The target is a thioesterase family protein from Jeotgalibaca, possibly a single domain of it, and the binder is a 74-residue minibinder.

Target sequence: MHQSISKRFEVTSDHSAASVGSGGLDVLSTPSLIAFMEQTAYQFIQADLPDTETTVGYEIMTKHLAPSLIGQAVTIHCQLVEQNNNRYSFQLEAYVADQKIATASHKRARVVIDQFLNKR

Starting design: QKLRRRMVVLSDGAPLTIDMTKNGEIEVDKKKFVKMLKKIKKSDDKEEKKLFYDFLNDVREDNPEEVEKLLKLQ

Folding the sequences together gives this model.
């Protein structure tokens, strides 16, 4: 992997399916797992951007393969696989210890914050 | 020009970035590296230690001499 980020997250009760309203179990919700993945890709790009710019996610396709319990740690491995102008494509995997719990592809666009919000 | 960047972010949110230049040299905040390595050596968290050492080994595979220099910092 030439360009990548790996980021570790703790699963808390706030991340559970019950807490976010996406299910009935006290396990890591798919929406929270997706948030970990987006946060990881976001942090990778934002490290090189000025404060006037950011990226916005516009596509994520996720397979959530296994449950994760409150108190476990999730590691997100995120690889930048393509950059075309202001568009970035990522491939992601998530692990608890050595078990793969998810895969994803994700796309983000770089924007100038004032222009994006004001549409001038 | 393509930037070769690898980042790791541990559970406390602390990031470490290692950039590789076209000449095979690496750029890293040496104070952050030494601080993070000391923390990892003392840690009882086997999974976090594995994450950090796997990250470092990935950089070492492409830049063995540069990583050796980093490991010798006092």
């Amino acid at each position: 992997m030439h360009q990548s980020i790996s980021k570790r997250f703790e699963v808390t009760s706030d991340h559970s399916a019950a807490s976010v309203g996406s299910g009935g179990l006290d396990v890591l919700s798919t929406p929270s797992l997706i948030a970990f993945m987006e946060q990881t890709a976001y942090q990778f790009i934002q490290a090189d951007l000025p404060d006037t710019e950011t990226t916005v996610g516009y596509e994520i396709m996720t397979k959530h393969l296994a449950p994760s319990l409150i108190g476990q740690a999730v590691t997100i491995h995120c690889q930048l696989v393509e950059q075309n102008n202001n568009r970035y494509s990522f491939q992601l995997e998530a692990y608890v210890a050595d078990q793969k719990i998810a895969t994803a592809s994700h796309k983000r666009a770089r924007v100038v914050i004032d222009q994006f919000l004001n549409k001038r | 020009q393509k930037l070769r960047r690898r980042m790791v972010v541990l559970s406390d949110g602390a990031p470490l970035t290692i950039d590789m230049t076209k000449n095979g040299e690496i750029e890293v905040d040496k104070k952050k590296f030494v601080k993070m390595l000391k923390k990892i050596k003392k840690s009882d968290d086997k999974e976090e230690k594995k994450l950090f050492y796997d990250f470092l080994n990935d950089v070492r595979e492409d830049n063995p001499e540069e990583v050796e220099k980093l490991l010798k910092l006092q």

All structures here, and every reported gain or loss in binding, are computational estimates rather than measurements.

The binder's first strand pairs with a target strand, with Arg5, Met7 and Val9 making backbone hydrogen bonds to target Ser4, Ser6 and Arg8. Their side chains rest on target Ile5, Lys7 and Phe44, and Arg5 forms a salt bridge with target Asp48. Further along, binder Asp45 in a loop and Glu47 and Glu48 in the second helix form salt bridges with target Arg8. Binder Glu47 also touches target Ala97, and binder Leu51 lies against target Arg8 and Thr75.

Each variant carries replacements in the binder and is compared with the working design, the best one so far.

## Variant 1: Pro15Ala

Pro15, in the binder's second strand, grazes target Gln43. With Pro15Ala, engagement with the target is predicted to be enhanced, and the replacement enters the working design. Alanine touches Gln43 just as lightly, so contacts do not explain the gain. Restoring the backbone NH that proline lacks may suit the strand.

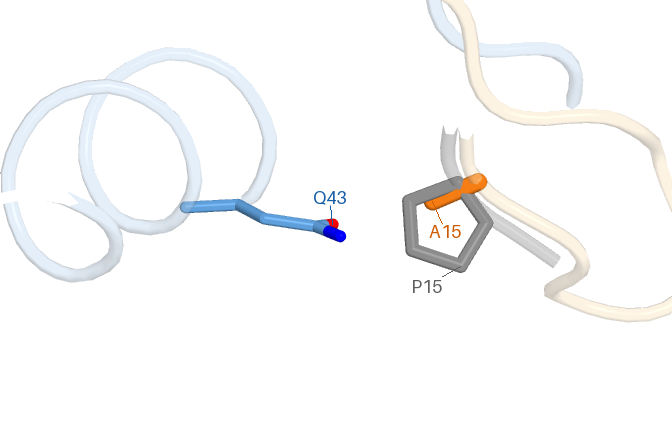
Pro15Ala beside target Gln43, with the old side chain in gray, the new one in orange and target residues in blue. The close-ups each come from a single predicted structure, whose polar contacts are dashed; the discussion ignores those that don't recur across predictions.

## Variant 2: Gln1Thr and Leu10Asp

Gln1 has no steady target contact, and Leu10, in the first strand, brushes target Arg8. The model suggests that the pair leaves affinity far lower than before. Neither new residue adds a contact, the binder shifts, and its Leu51 leaves target Thr75. Aspartate's poor fit to strands may contribute, although the replacements are not separated.

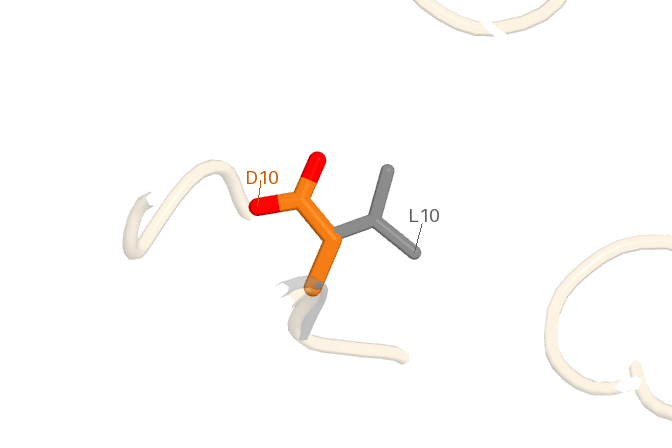
Leu10Asp, with no target residue near enough to be drawn.

## Variant 3: Met7Ala and Ala15Phe

In the working design, Met7 packs against target Ile5, Phe44 and Ala47, while Ala15 skims target Gln43. This form is expected to grip the target less tightly. Ala7 keeps the strand pairing but no longer reaches target Ala47, and binder Leu51 loses target Thr75. Phe15 settles on target Gln43 and Ala47, so added contact does not guarantee a gain. Either replacement could be responsible.

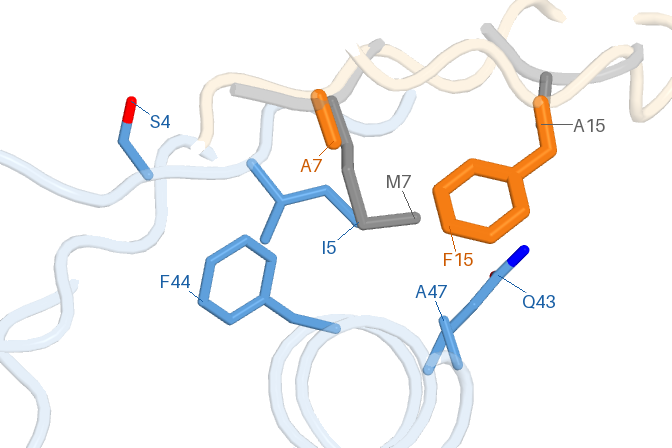
Met7Ala and Ala15Phe among target Ile5, Gln43, Phe44 and Ala47.

## Variant 4: Val8Ala

Val8 lies in the pairing strand and makes only slight contact with target Ser6. Carrying Val8Ala, the binder forms a much weaker predicted interaction. Ala8 still grazes Ser6, while binder Arg6 and Ser11 gain contacts and Leu51 comes off target Arg8. Valine's branched side chain favors strands, so its role is probably to support the binder's shape.

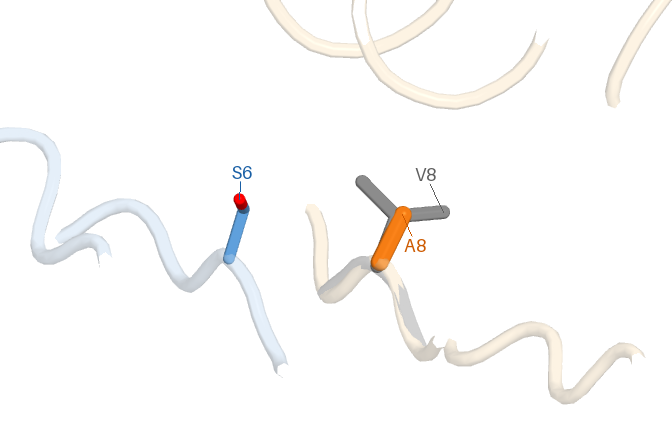
Val8Ala next to target Ser6.

## Variant 5: Lys2Gln and Arg5Asn

Lys2 makes no lasting contact, whereas Arg5 pairs with target Ser4, lies on Phe44 and bridges to Asp48. With both replacements, engagement will likely be severely impaired. No reliable binding arrangement emerges. Asparagine is short and uncharged, making the loss of the salt bridge a plausible cause, though Lys2Gln may contribute.

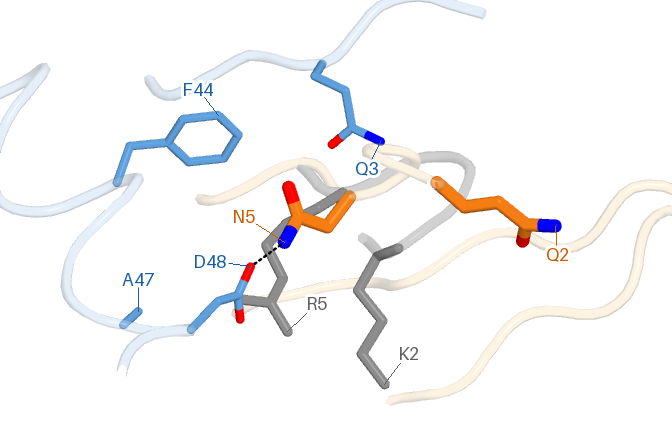
Arg5Asn and Lys2Gln, with target Gln3, Phe44, Ala47 and Asp48.

## Variant 6: Glu47Val

In the working design, Glu47 rests on target Ala97. The model suggests that Glu47Val lowers affinity. Valine lies against target Arg8 instead, and binder Lys50 gains a salt bridge with target Asp98, but binder Leu51 loses target Thr75. Valine suits helices less well and removes a negative charge near Arg8, either of which could matter.

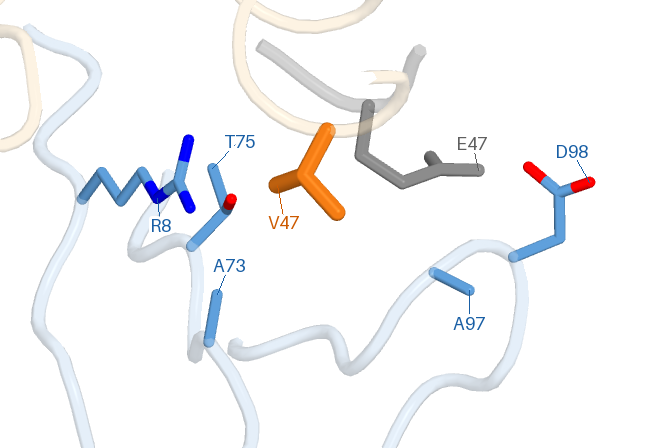
Glu47Val near target Arg8, Thr75, Ala97 and Asp98.

## Variant 7: Arg4Asp and Val9Gly

Arg4 contacts target Met1, and Val9 packs on target Ile5 and Lys7 while pairing with the target strand. This form is predicted to hold the target far less tightly. Asp4 adds a hydrogen bond to the backbone of target His2. Gly9 keeps its backbone bonds but loses all side-chain packing. That loss and glycine's flexibility are likely causes, although neither replacement is tested alone.

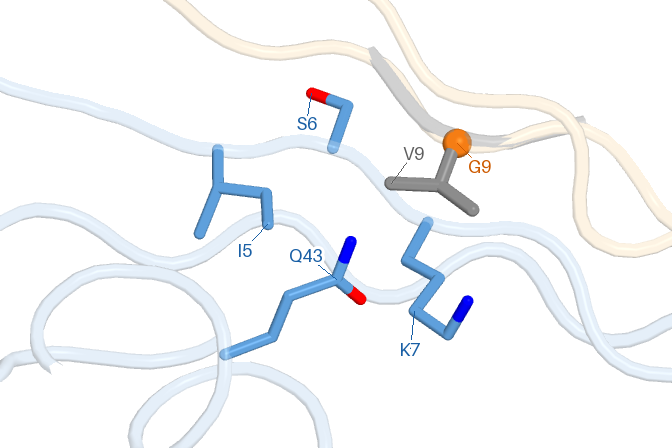
Val9Gly beside target Ile5, Ser6, Lys7 and Gln43.

## Variant 8: Arg4Asn and Arg5Tyr

Arg4 lies on target Met1, and Arg5 reaches across target Phe44 to Asp48. Carrying both replacements, the binder forms a much weaker computed interaction, and the model cannot place it with confidence. As in variant 5, position 5 loses its positive charge, which suggests that target Asp48 needs a partner. A second replacement again limits the inference.

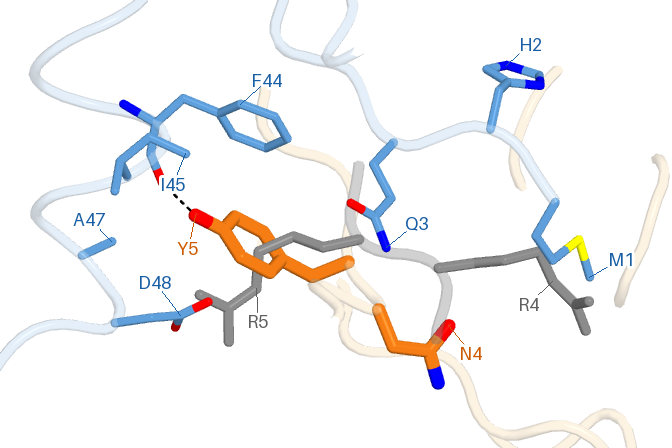
Arg5Tyr and Arg4Asn, with target Met1, His2, Phe44 and Asp48.

## Variant 9: Met7Phe

Met7 pairs with target Ser4 and Ser6, and its side chain sits among target Ile5, Phe44 and Ala47. If the binder takes on Met7Phe, engagement will likely be greatly impaired. The model finds no dependable complex. A rigid ring probably cannot fit the space that a flexible methionine occupies between the target's strand and helix.

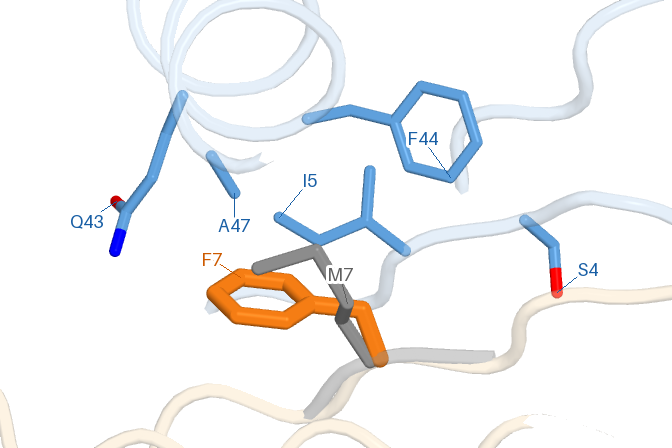
Met7Phe overlaid on the working design's pose, among target Ile5, Gln43, Phe44 and Ala47.

## Variant 10: Arg6His and Glu47Met

Arg6 lightly touches target His2 and Ser4, and Glu47 contacts target Ala97. The model puts affinity far lower with this pair. His6 packs on target His2 and hydrogen-bonds to Ser4, while Met47 retains target Ala97. However, binder Val9 loses its backbone bond to target Arg8, and binder Leu51 moves from target Arg8 and Thr75 to Ser6. These losses may outweigh the local gains.

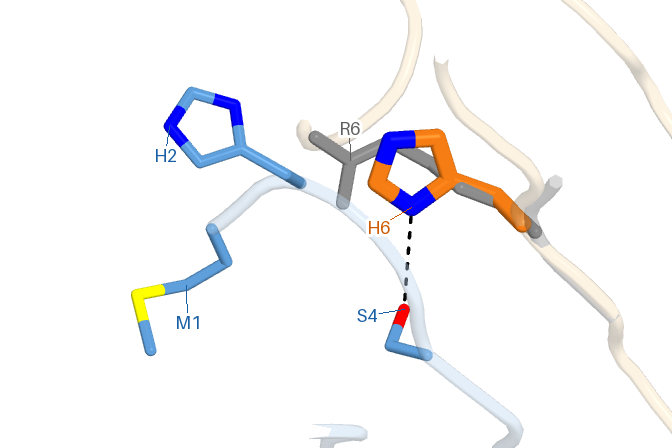
Arg6His near target Met1, His2 and Ser4.

## Variant 11: Ser11Leu

Ser11, in the loop after the first strand, just reaches target Arg8. The Ser11Leu form is expected to grip far less tightly, and no trustworthy pose is obtained. A larger, nonpolar side chain may crowd the charged surface around target Arg8 or disturb the binder's loop.

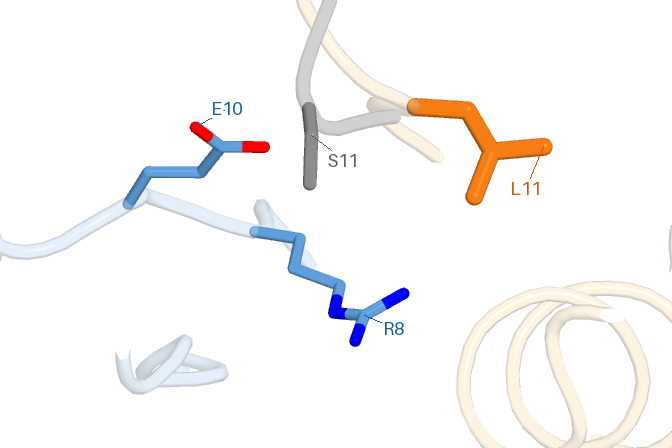
Ser11Leu superimposed on the working design's pose, beside target Arg8 and Glu10.

## Variant 12: Arg5Lys and Asp19Tyr

Arg5 contacts target Ser4, Phe44 and Asp48, while Asp19, in the second strand, has no stable target contact. Carrying both replacements, the binder forms a stronger predicted interaction, and both join Pro15Ala in the working design.

Lys5 preserves the strand pairing, the packing on target Phe44 and the salt bridge with Asp48. It adds hydrogen bonds to target Gln3 and the backbone of Phe44. Tyr19 also hydrogen-bonds to target Asp48, and binder Ser11 settles on target Arg8, although Met7 loses target Ala47. Offering Asp48 two partners while removing a negative charge plausibly helps, but the credit cannot be divided.

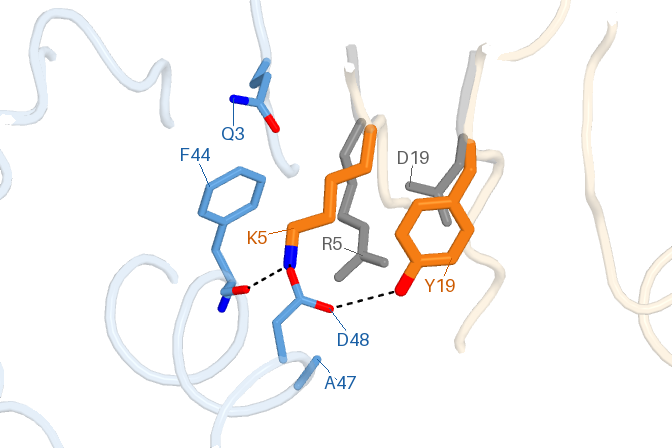
Arg5Lys and Asp19Tyr, with target Gln3, Phe44, Ala47 and Asp48.

## Variant 13: Arg6Phe

Arg6 now rests on target Met1. With Arg6Phe, engagement will likely be strongly impaired. The ring lies on target His2 instead, and the binder's helix loses packing, Glu48 from target Arg8 and Leu51 from target Thr75. A ring here may alter how the whole binder sits.

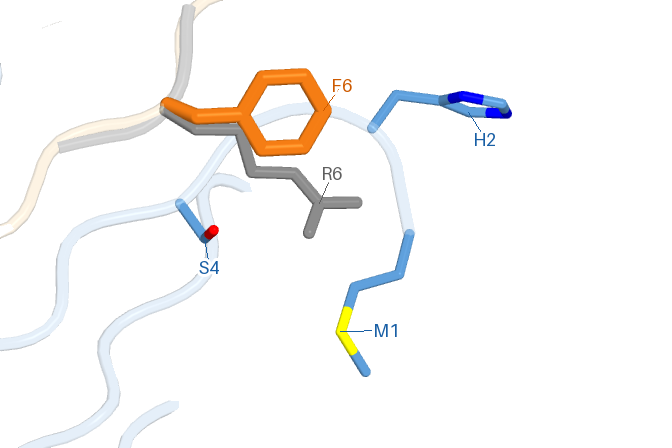
Arg6Phe beside target Met1, His2 and Ser4.

## Variant 14: Arg4Lys and Arg6Phe

Arg4 packs on target Gln3, and Arg6 on target Met1. The model suggests that the pair leaves affinity lower than in the working design. Both new side chains only skim the target. The helix loses the same packing as in variant 13, and binder Ser11 loosens from target Arg8. Arg4Lys appears to soften the cost of Arg6Phe, for reasons the contacts do not reveal.

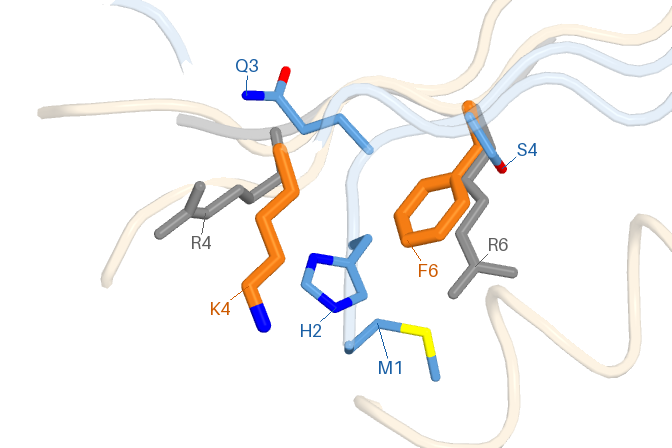
Arg6Phe and Arg4Lys, with target Met1, His2, Gln3 and Ser4.

## Variant 15: Val8Tyr and Ser11Tyr

Val8 grazes target Ser6, and Ser11 now hydrogen-bonds to target Arg8. This form is predicted to bind much less tightly. Tyr8 packs on target Ser6, and Tyr11 spreads over target Arg8, Phe9, Glu10 and Ala73. Yet the hydrogen bonds from binder Lys5 to target Gln3 and from binder Val9 to target Arg8 disappear. The added bulk may pry at the paired strands.

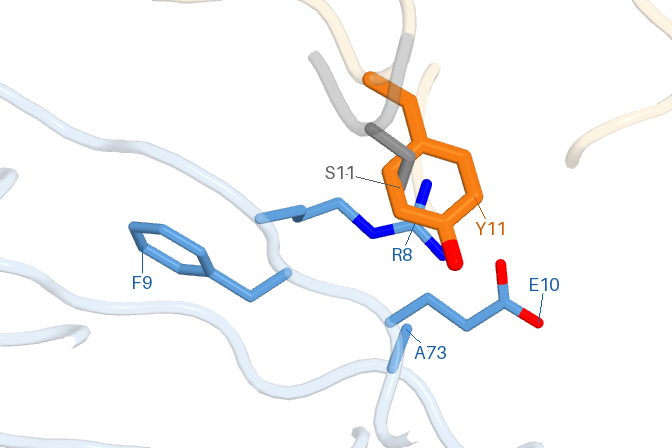
Ser11Tyr against target Arg8, Phe9, Glu10 and Ala73.

## Variant 16: Leu10Val and Glu47Asp

Leu10 brushes target Arg8, while Glu47 touches target Ala97 and sits near the like-charged Asp98. With these replacements, the computed interaction is weaker. Val10 and Asp47 keep the contacts with Arg8 and Ala97, and the close approach to Asp98 disappears. However, binder Val9 loses packing on target Ile5, as do binder Ser11 and Glu48 on target Arg8. Either shorter side chain could loosen the fit.

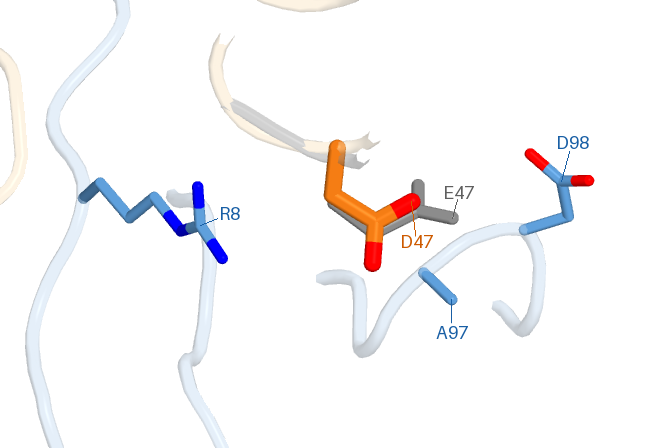
Glu47Asp near target Arg8, Ala97 and Asp98.

## Variant 17: Arg6Tyr and Val8Met

Arg6 contacts target Met1, and Val8 lightly meets target Ser6. With both replaced, engagement will likely be heavily impaired. Tyr6 moves onto target His2, and Met8 adds no contact. Binder Lys5 trades its hydrogen bond with target Gln3 for one with His2, and binder Ser11 releases target Arg8. The result fits earlier losses at both positions without singling out either.

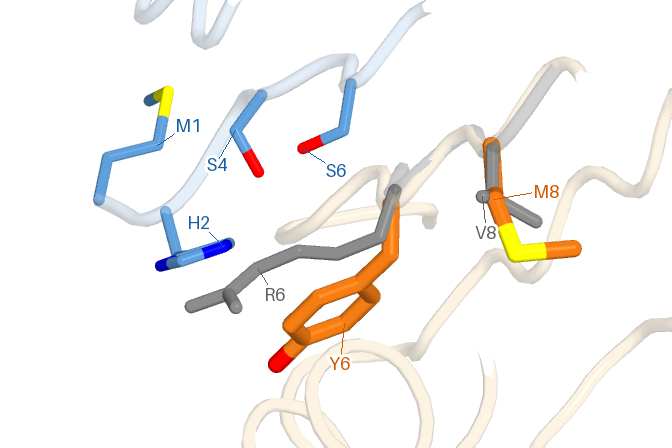
Arg6Tyr and Val8Met, with target Met1, His2, Ser4 and Ser6.

## Variant 18: Glu48Leu

Glu48 packs against target Arg8 and forms a salt bridge with it. The model suggests that Glu48Leu reduces affinity. Leucine keeps the packing but cannot make the bridge, and binder Ser11 shifts from target Arg8 to Glu10. The negative charge therefore seems to be what this position contributes.

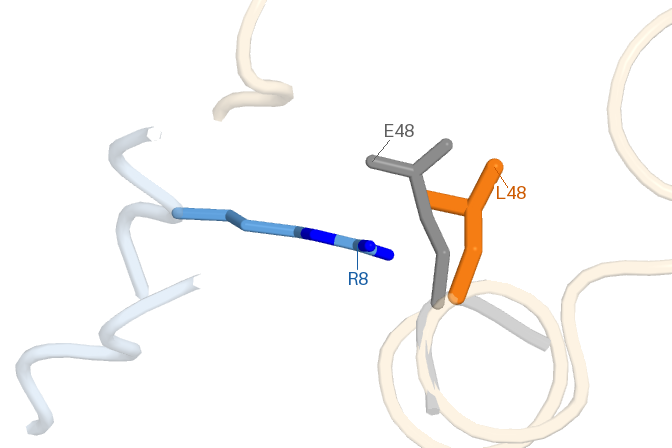
Glu48Leu beside target Arg8.

## Variant 19: Val9Trp and Glu47Met

Val9 sits on target Ile5 and Lys7 within the strand pairing, and Glu47 lies against target Ala97. This form is expected to grip far less tightly, with no convincing placement on the target. Tryptophan is probably too large for the valine's site, although Glu47Met may share responsibility.

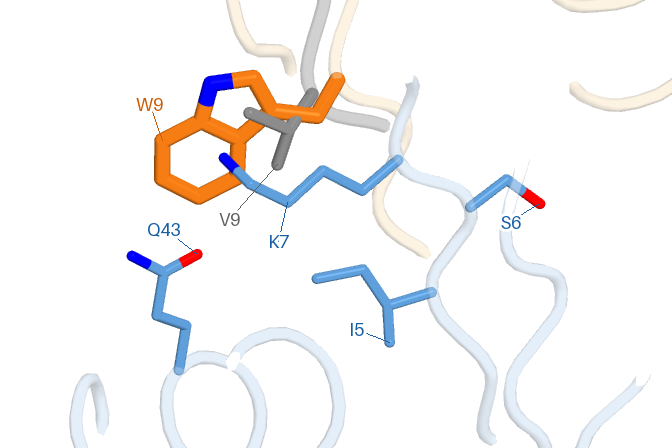
Val9Trp among target Ile5, Ser6, Lys7 and Gln43.

## The final design and what the target wants

The best design overall is variant 12, which carries Arg5Lys, Pro15Ala and Asp19Tyr. Its interface is modelled with confidence, and it is predicted to bind better than the starting design.

Final design: QKLRKRMVVLSDGAALTIYMTKNGEIEVDKKKFVKMLKKIKKSDDKEEKKLFYDFLNDVREDNPEEVEKLLKLQ

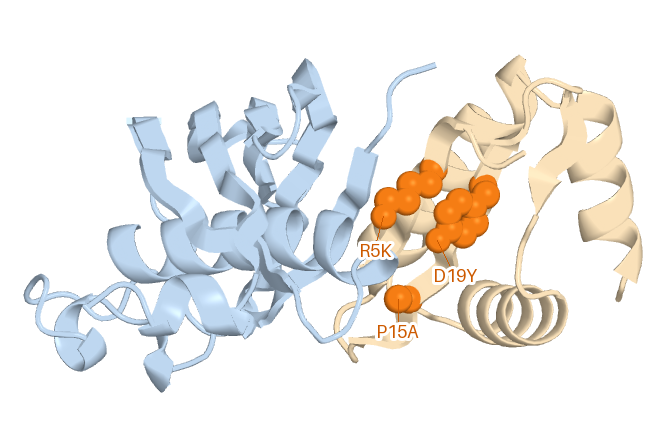
The final complex, with the target in pale blue, the binder in pale orange and side chains that differ from the start as orange spheres.

The predictions favor a binder that pairs with the target strand from Ser4 to Arg8 through positions 5, 7 and 9. They favor a long, positive side chain at position 5 facing target Asp48, best seen as lysine together with a hydrogen-bonding tyrosine at 19. Methionine at 7 and valine at 9 suit the packing around target Ile5, Lys7 and Phe44.

Around target Arg8, the favored binder has acidic residues at 45 and 48, a small polar serine at 11, and a leucine at 51 that also reaches target Thr75. Glutamate at 47 fares better than any alternative tried, despite nearby target Asp98. Lightly contacting positions matter too, with arginine preferred at 6, valine at 8 and alanine over proline at 15.

The predictions argue against rings at positions 6 to 9, bulk at 11, very small residues at 7 to 9, and loss of charge at 5 or 48, though several of these lessons rest on paired replacements. New contacts tend not to help when they come at the expense of the strand pairing or the hold on target Arg8 and Thr75.